The target is a bacterial VapC family toxin from a type II toxin-antitoxin system.

Target sequence: MVEGNLVIIPPHRLILLDTNVLIHLARNDVTGQAIETQYSLTHRPERPLLSTIVEGAVLSFAYYRQWGNEKIQRLRLLLKNLVRVEAGLPEVVECYARLSALARSQGKTMGQNDLWIAATAQAVNALLLTSDQDFLWLSPEYIQLILV

Starting binder: QILSLSEAKNPRQLIAIVYYQSIEQSIEILIEEGRAAGKSEEEIEEAVRQHKEARRPYIEEYERVVEELRQ

Predicted complex (target, then binder):
Amino acid sequence: MVEGNLVIIPPHRLILLDTNVLIHLARNDVTGQAIETQYSLTHRPERPLLSTIVEGAVLSFAYYRQWGNEKIQRLRLLLKNLVRVEAGLPEVVECYARLSALARSQGKTMGQNDLWIAATAQAVNALLLTSDQDFLWLSPEYIQLILV
Amino acid sequence: QILSLSEAKNPRQLIAIVYYQSIEQSIEILIEEGRAAGKSEEEIEEAVRQHKEARRPYIEEYERVVEELRQ
Repeated sequence: MVEGNLVIIPPHRLILLDTNVLIHLARNDVTGQAIETQYSLTHRPERPLLSTIVEGAVLSFAYYRQWGNEKIQRLRLLLKNLVRVEAGLPEVVECYARLSALARSQGKTMGQNDLWIAATAQAVNALLLTSDQDFLWLSPEYIQLILV
Repeated sequence: QILSLSEAKNPRQLIAIVYYQSIEQSIEILIEEGRAAGKSEEEIEEAVRQHKEARRPYIEEYERVVEELRQ
């Protein structure tokens, strides 16, 4: 019996990949395979986006977990096939400043990396793909996301 | 030849440049996969043409941004 509602990503929508999703894809584990099966990320004509914040976080995770050279090289190849969006871009910085102030005014405890990732999604109007529920309070008014 | 994201002067231009970079990267992948599958250059060129045609509004928006920036 097939269960659940399948979330369909609109055609031509830009997708920003969060760290947790990228780790699963790079491992090609059961969760990563399920994400790929459901969303067809490697076959999607609009190449997914990579925040420089996420780039640093996923490499840091790989180094901390002592991934071997071959696995690191496969990860770097995966990252190379994404469209890199720098956190220092003026529009991303402006979004970060506004979202950070908003989070404080509403008493939200949200990590700095998560605020930068949300700011990137807002600045380029991308759909954020993440397993982190900490983003939910921003949706749909400030960002749009799919929780995986 | 392709504008960098840092050249955008406003959010609309930034979004247009990101879309175009995504399209160009997908075209590179399409060409690589076609050659690996043994497709002729003519088959690959037609696939690229169709890929661009399906994304024409995004390419046209990028062209407007290039003209606005007059590079």

All structures and changes in binding here are computational predictions, not experimental observations.

The first variant puts L5K, V18I and R55F into the starting binder, our initial template. Binder L5, in a loop, rests on target V85 and L89; V18, in helix 1, on target L14 and L49; and loop residue R55 lies against target H12 and P45 while forming a salt bridge with E46. With these substitutions, the modelled complex seems much more loosely bound. No reliable pose emerges. A charge on a hydrophobic patch or the loss of the salt bridge could be responsible, but the effects can't be separated.

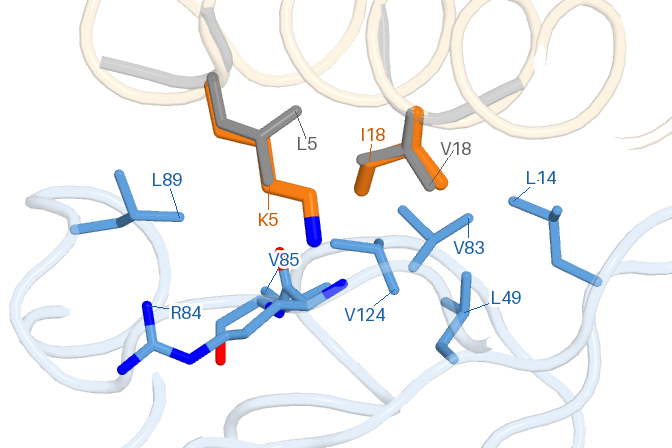
V18I and L5K overlaid on the template's pose near target L14, L49, V85 and L89, with old side chains gray, new ones orange and target residues blue. Only one of the repeated predictions is pictured each time, with dashes for its possible hydrogen bonds; the discussion ignores those that don't recur across predictions.

Next come V18S, Q25Y and S26Q, all in helix 1. V18 covers target L14 and L49, while Q25 and S26 flank target R47 and hydrogen-bond to the backbone of K80 and P45, respectively. Under these substitutions, predicted affinity moves sharply downward. The binder has no dependable placement. Serine offers the leucines little hydrophobic surface, and the larger side chains may crowd R47.

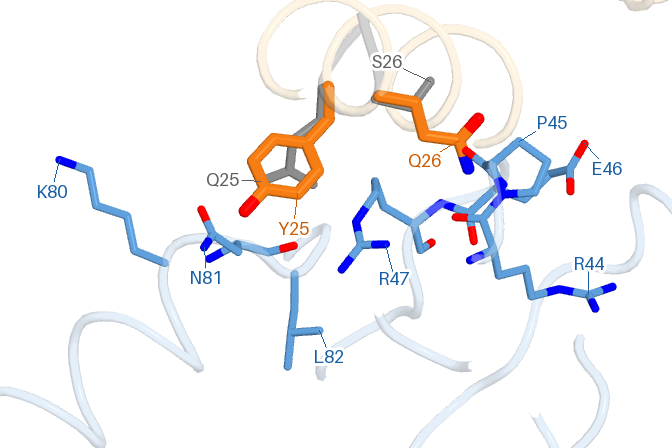
Q25Y and S26Q overlaid on the template's pose, with target P45, R47, K80 and N81.

L5W changes only the leucine lying on target V85 and L89. With it in place, computed binding falls steeply. The model can't settle on a pose, which suggests that hydrophobicity isn't enough here and the indole is too bulky.

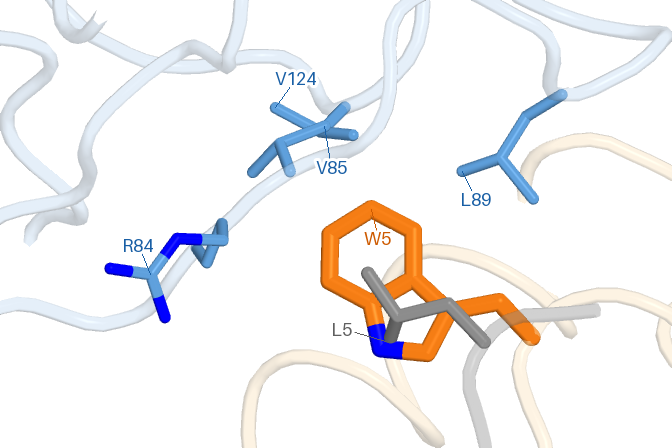
L5W beside target V85 and L89.

Now take S22N, S26A and R55N. The helix 1 serines hydrogen-bond to the target backbone, S22 at R47 and S26 at P45, and R55 pairs with target E46. With this set, the modelled complex seems about as tightly bound. N22 keeps the bond to R47 and adds packing on E46, R47 and V83. A26 only leans on R47, N55 hydrogen-bonds to target H12, and binder H51 loses touch with P45. Either gains offset losses, or the S26 hydrogen bond and R55 salt bridge are worth little.

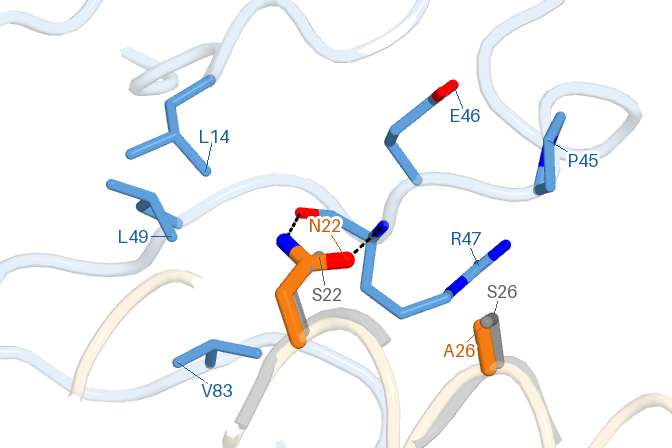
S22N and S26A near target P45, E46, R47 and V83.

Q25W replaces the glutamine that lies against target R47 and N81 and bonds to the K80 backbone. Under this substitution, predicted affinity drops a long way. W25 touches the same side chains, and its hydrogen bond goes to the N81 backbone instead. That hardly explains so large a loss, though a rigid ring may fit this polar surface poorly.

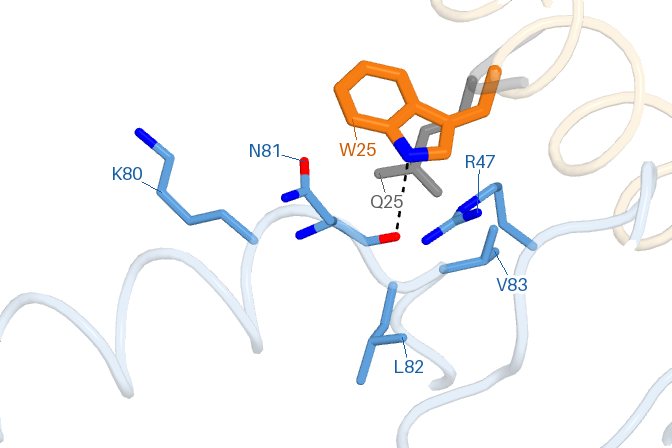
Q25W with target R47, K80 and N81.

The next variant combines L5E, L14V and Y58K. L5 sits on target V85 and L89, binder L14 in helix 1 on target E91 and V124, and Y58 in helix 3 on target H12. With these in place, computed binding falls heavily. The pose shifts: E5 just grazes V83 and R84, V14 grazes L89, and K58 finds no stable partner. Binder V18 trades target L14 and L49 for V83, and S22 loses its bond to R47. Removing so much nonpolar surface probably lets the helix slide.

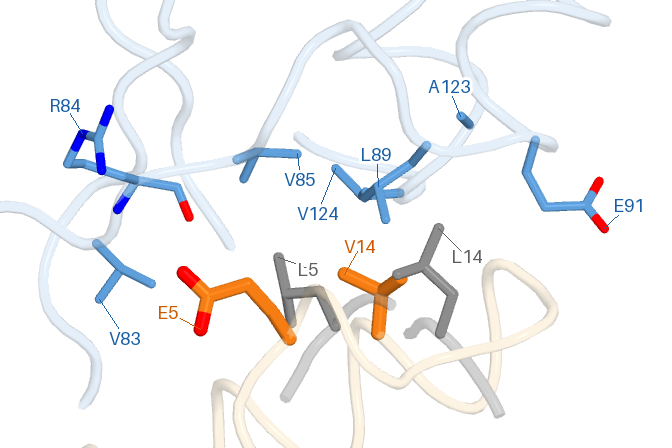
L5E and L14V near target V83, R84, L89, E91 and V124.

P11K swaps out a helix 1 proline that rests on target E91. With it, the modelled complex seems more tightly bound, and this becomes the template. K11 still lies on E91, adds a hydrogen bond to it through its own backbone, and bonds to the backbone of target Q122. Unlike proline, lysine has a backbone NH to donate and a long, flexible side chain, which likely explains the gain.

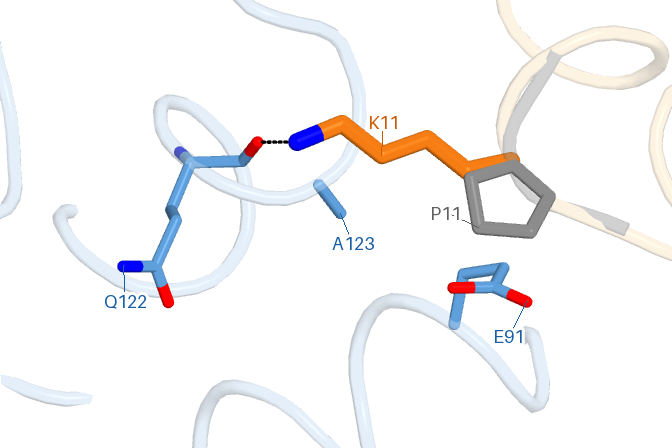
P11K with target E91, Q122 and A123.

K11L, I15Y and Y19V all lie along helix 1. K11 engages target E91 and Q122, I15 rests on target V124, and Y19 covers target L14 while bonding to the H12 backbone. Under these substitutions, predicted affinity moves far downward. No convincing pose is found. Leucine and valine can't make side-chain hydrogen bonds, and tyrosine may be too large at 15, but no single culprit is established.

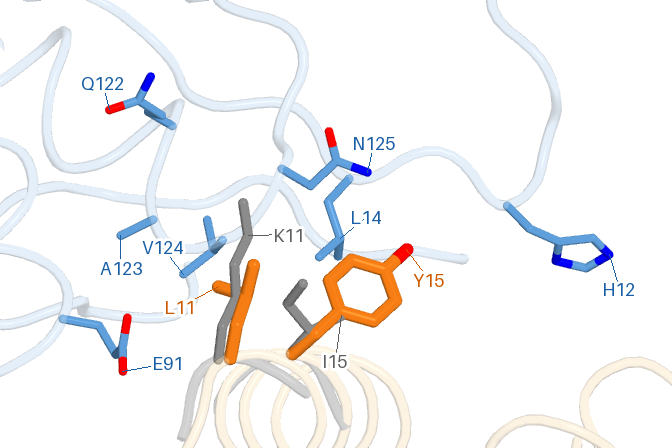
K11L and I15Y overlaid on the template's pose near target E91, Q122 and V124.

H51Q alters the helix 2 residue lying against target P45. With it in place, computed binding stays roughly level, so the template is unchanged. Q51 only brushes P45, while binder Y19 and S22 pick up contact with target E46. The histidine ring appears dispensable.

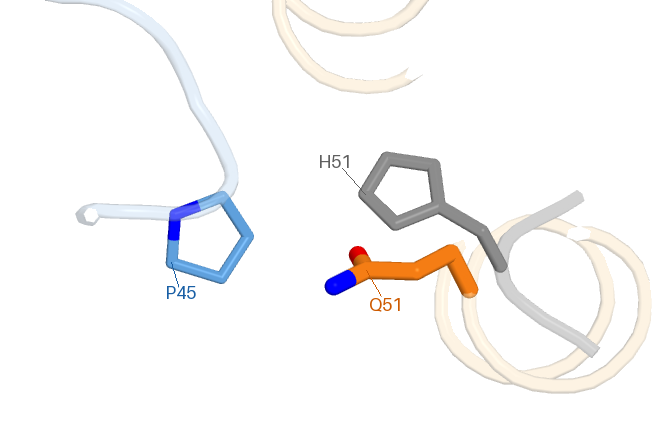
H51Q beside target P45.

H51Q then appears together with Y19K and R55E. H51 touches target P45, Y19 meets target L14 and the H12 backbone, and R55 holds the salt bridge to target E46. With this combination, the modelled complex seems more tightly bound, and all three substitutions enter the template. K19 preserves the tyrosine's contacts and takes over the salt bridge. Q51 sits on P45, and E55 hydrogen-bonds to H12, although its charge is uncomfortably near E46. Binder S22 also settles against E46 and R47, adding a backbone-to-backbone bond with R47. Since H51Q alone changes little, the gain plausibly involves the rearranged charges at 19 and 55.

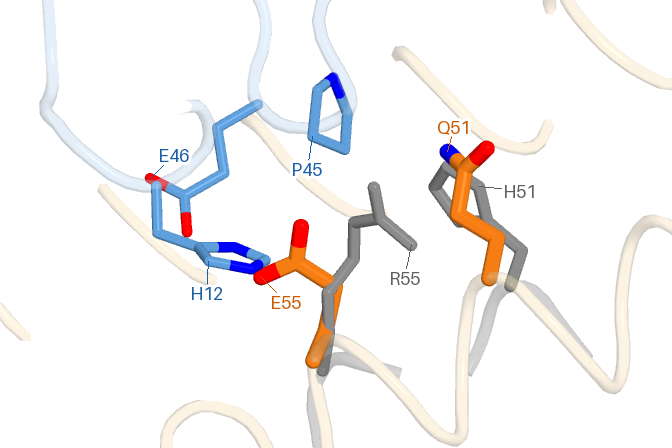
R55E and H51Q with target H12, P45 and E46.

S22A removes the hydroxyl from a serine that touches target E46 and R47 and bonds to the R47 backbone through both its side chain and main chain. Under this substitution, predicted affinity barely moves, and serine stays. A22 keeps the packing and the main-chain bond, so the hydroxyl seems to add little.

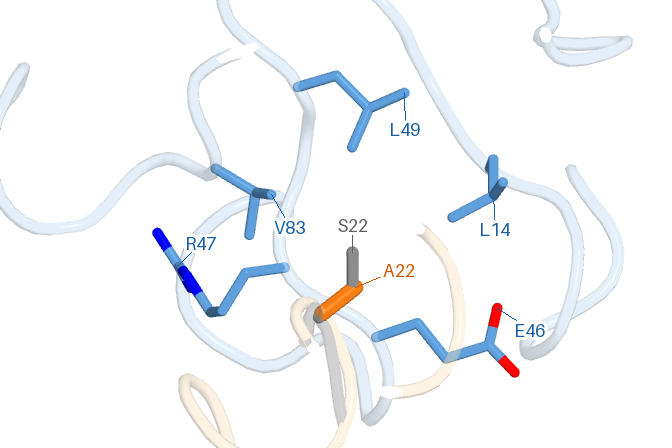
S22A near target E46 and R47.

Next are S26G, I29V and E55P. S26 lies on target P45 and R47 and bonds to the backbone of R44 and P45. I29, further along helix 1, touches target R47 and N81, and E55 bonds to target H12 close to E46. With these in place, computed binding rises, giving a new template. G26 hardly touches the target, V29 keeps only N81, and P55 rests on H12. Binder S22 loses its packing on E46 and R47, but binder E32 gains a salt bridge to target K80. That bridge and relief from the repulsion at E46 may outweigh the losses, though no substitution is tested alone.

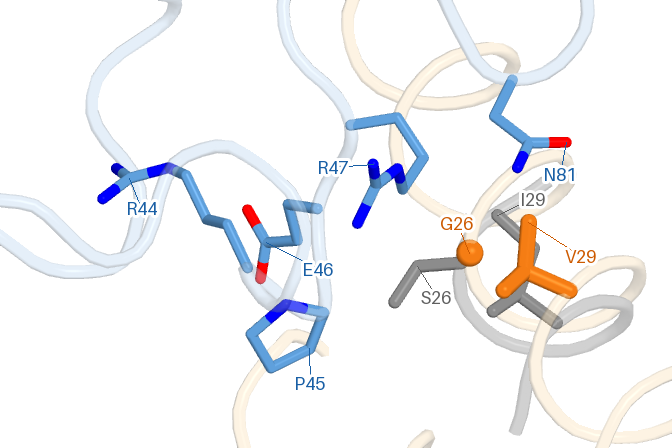
S26G and I29V near target R44, P45, R47 and N81.

The following variant carries S22A, Q25K and V29I. S22 bonds to the target R47 backbone, Q25 lies across target R47, N81 and V83, and V29 touches N81. With these, the modelled complex seems just as tightly bound, and the template stands. A22 retains the main-chain bond, K25 gives up V83 but bonds to the K80 backbone, and I29 regains R47. Lysine, slender and polar, seems a workable stand-in for glutamine.

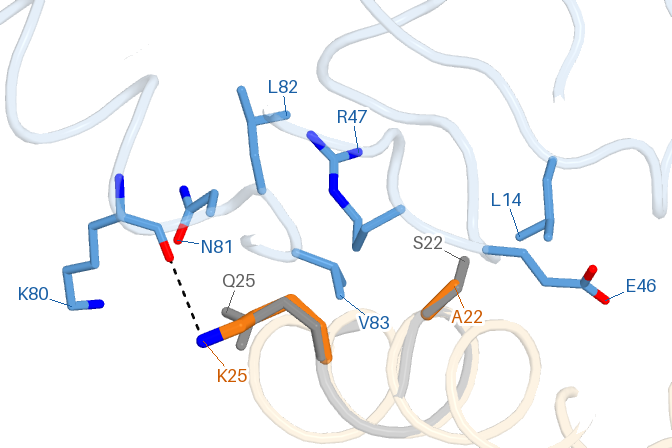
Q25K and S22A with target R47, K80, N81 and V83.

Consider L5V, K11R and A54N. L5 covers target V85 and L89, K11 meets target E91 and the Q122 backbone, and loop residue A54 skims target H12. Under these substitutions, predicted affinity is essentially unchanged, and none is kept. V5 holds only L89, R11 adds a bond to the target A123 backbone, and the N54 backbone bonds to H12. The first two changes preserve side-chain character, which may be why they are tolerated.

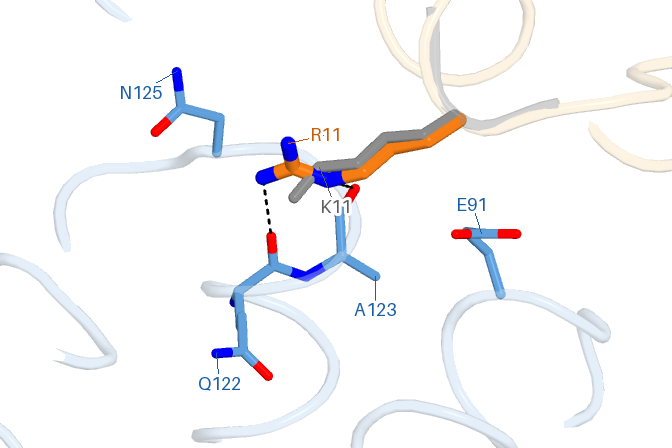
K11R with target E91, Q122 and A123.

K11R is then combined with Q25Y and A54Q. K11 sits at target E91 and Q122, Q25 spans target R47, N81 and V83, and A54 is just within reach of target H12. With these in place, computed binding falls. R11 again reaches A123, and Y25 keeps the packing and bonds to the K80 backbone. Q54 has no lasting contact, and binder P55 swaps packing on H12 for a backbone hydrogen bond. The contacts give no clear cause. Given the tryptophan result, the ring at 25 is a suspect, but Q54 may contribute.

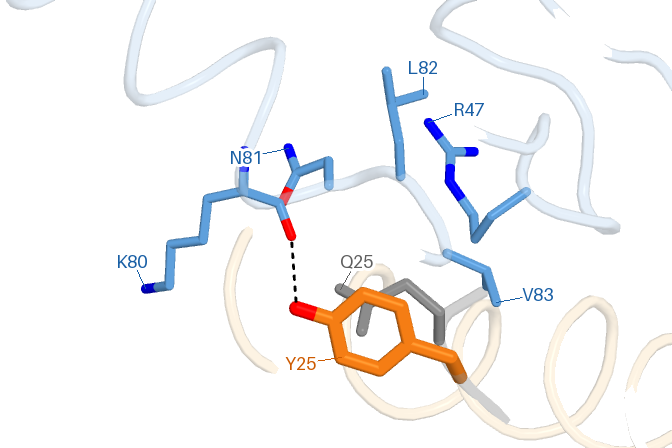
Q25Y with target R47, K80, N81 and V83.

Now come K19P, V29I and P55Q. In this template K19 only rests on target L14, while V29 touches target N81 and P55 target H12. With these substitutions, the modelled complex seems far more loosely bound. P19 still meets L14, I29 adds R47, and Q55 turns to hydrogen-bond with target E46. Binder V18 gains target V124 and Q25 bonds to the N81 and L82 backbone, but the I23 contact with E46 and the E32 bridge to K80 disappear. A mid-helix proline likely distorts the main binding helix.

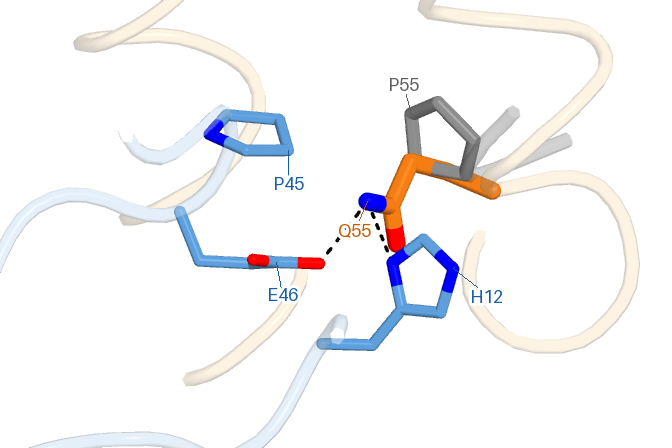
P55Q near target H12, P45 and E46.

P55Q also appears with K19R and Q25K, replacing residues that touch target H12 (P55), L14 (K19) and R47, N81 and V83 (Q25). Under this set, predicted affinity holds about steady, and the template stays. R19 and K25 keep their packing and bond to the backbone of H12 and K80, respectively, while Q55 again bonds to E46. Binder S22 gains E46 as I23 loses it, and V18 leaves target L14. With both Q55 and I29 tolerated in other combinations, proline looks the likeliest cause of the previous drop.

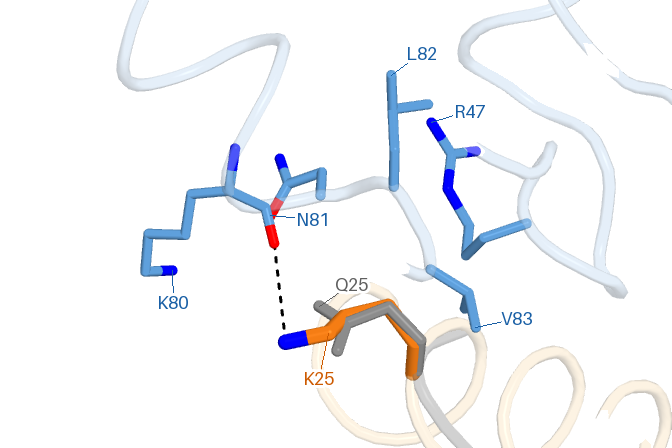
Q25K with target R47, K80, N81 and V83.

I15V trims the helix 1 isoleucine resting on target V124. With it in place, computed binding stays level, and isoleucine is retained. V15 still touches V124, and binder V18 now does too, perhaps compensating for the missing carbon.

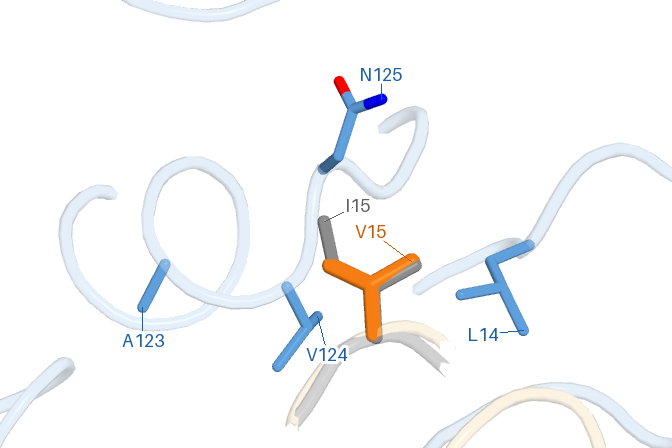
I15V near target L14 and V124.

The best design overall carries P11K, Y19K, S26G, I29V, H51Q and R55P relative to the start. It has a confidently modelled interface and is predicted to bind far better than the starting binder.

Final binder: QILSLSEAKNKRQLIAIVKYQSIEQGIEVLIEEGRAAGKSEEEIEEAVRQQKEAPRPYIEEYERVVEELRQ

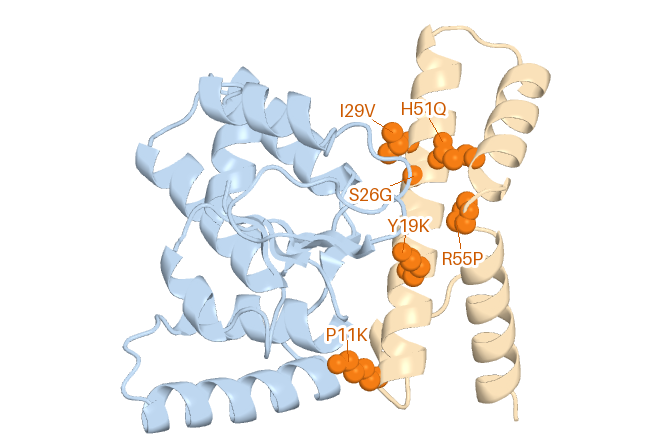
The whole final complex, with the target pale blue, the binder pale orange and side chains that differ from the start as orange spheres.

For this target, the predictions favor an unbroken helix 1 with modestly sized aliphatic anchors. Binder L5 covers target V85 and L89, binder L14 and I15 meet target V124, and V18 covers target L14 and L49. Valine is tolerated at 15 and, in combination, at 5. The case for L14 and V18 is less direct, since they only change alongside other residues.

Around those anchors, the predictions favor long, flexible polar side chains: lysine or arginine at 11 to reach target E91 and the Q122 backbone, the same at 19 over target L14, and glutamine or lysine at 25 against target R47 and N81. Position 22 bonds to target R47 through its main chain and accepts serine or alanine. Small residues at 26 and 29 and an uncharged one at 55 arrive together in the best design, where binder E32 pairs with target K80, Q51 touches target P45, and P55 and Y58 rest on target H12.

The clearest things to avoid are tryptophan at 5 or 25 and the original proline at 11. Evidence from combined substitutions also argues against a charge at 5, tyrosine at 25 and proline at 19.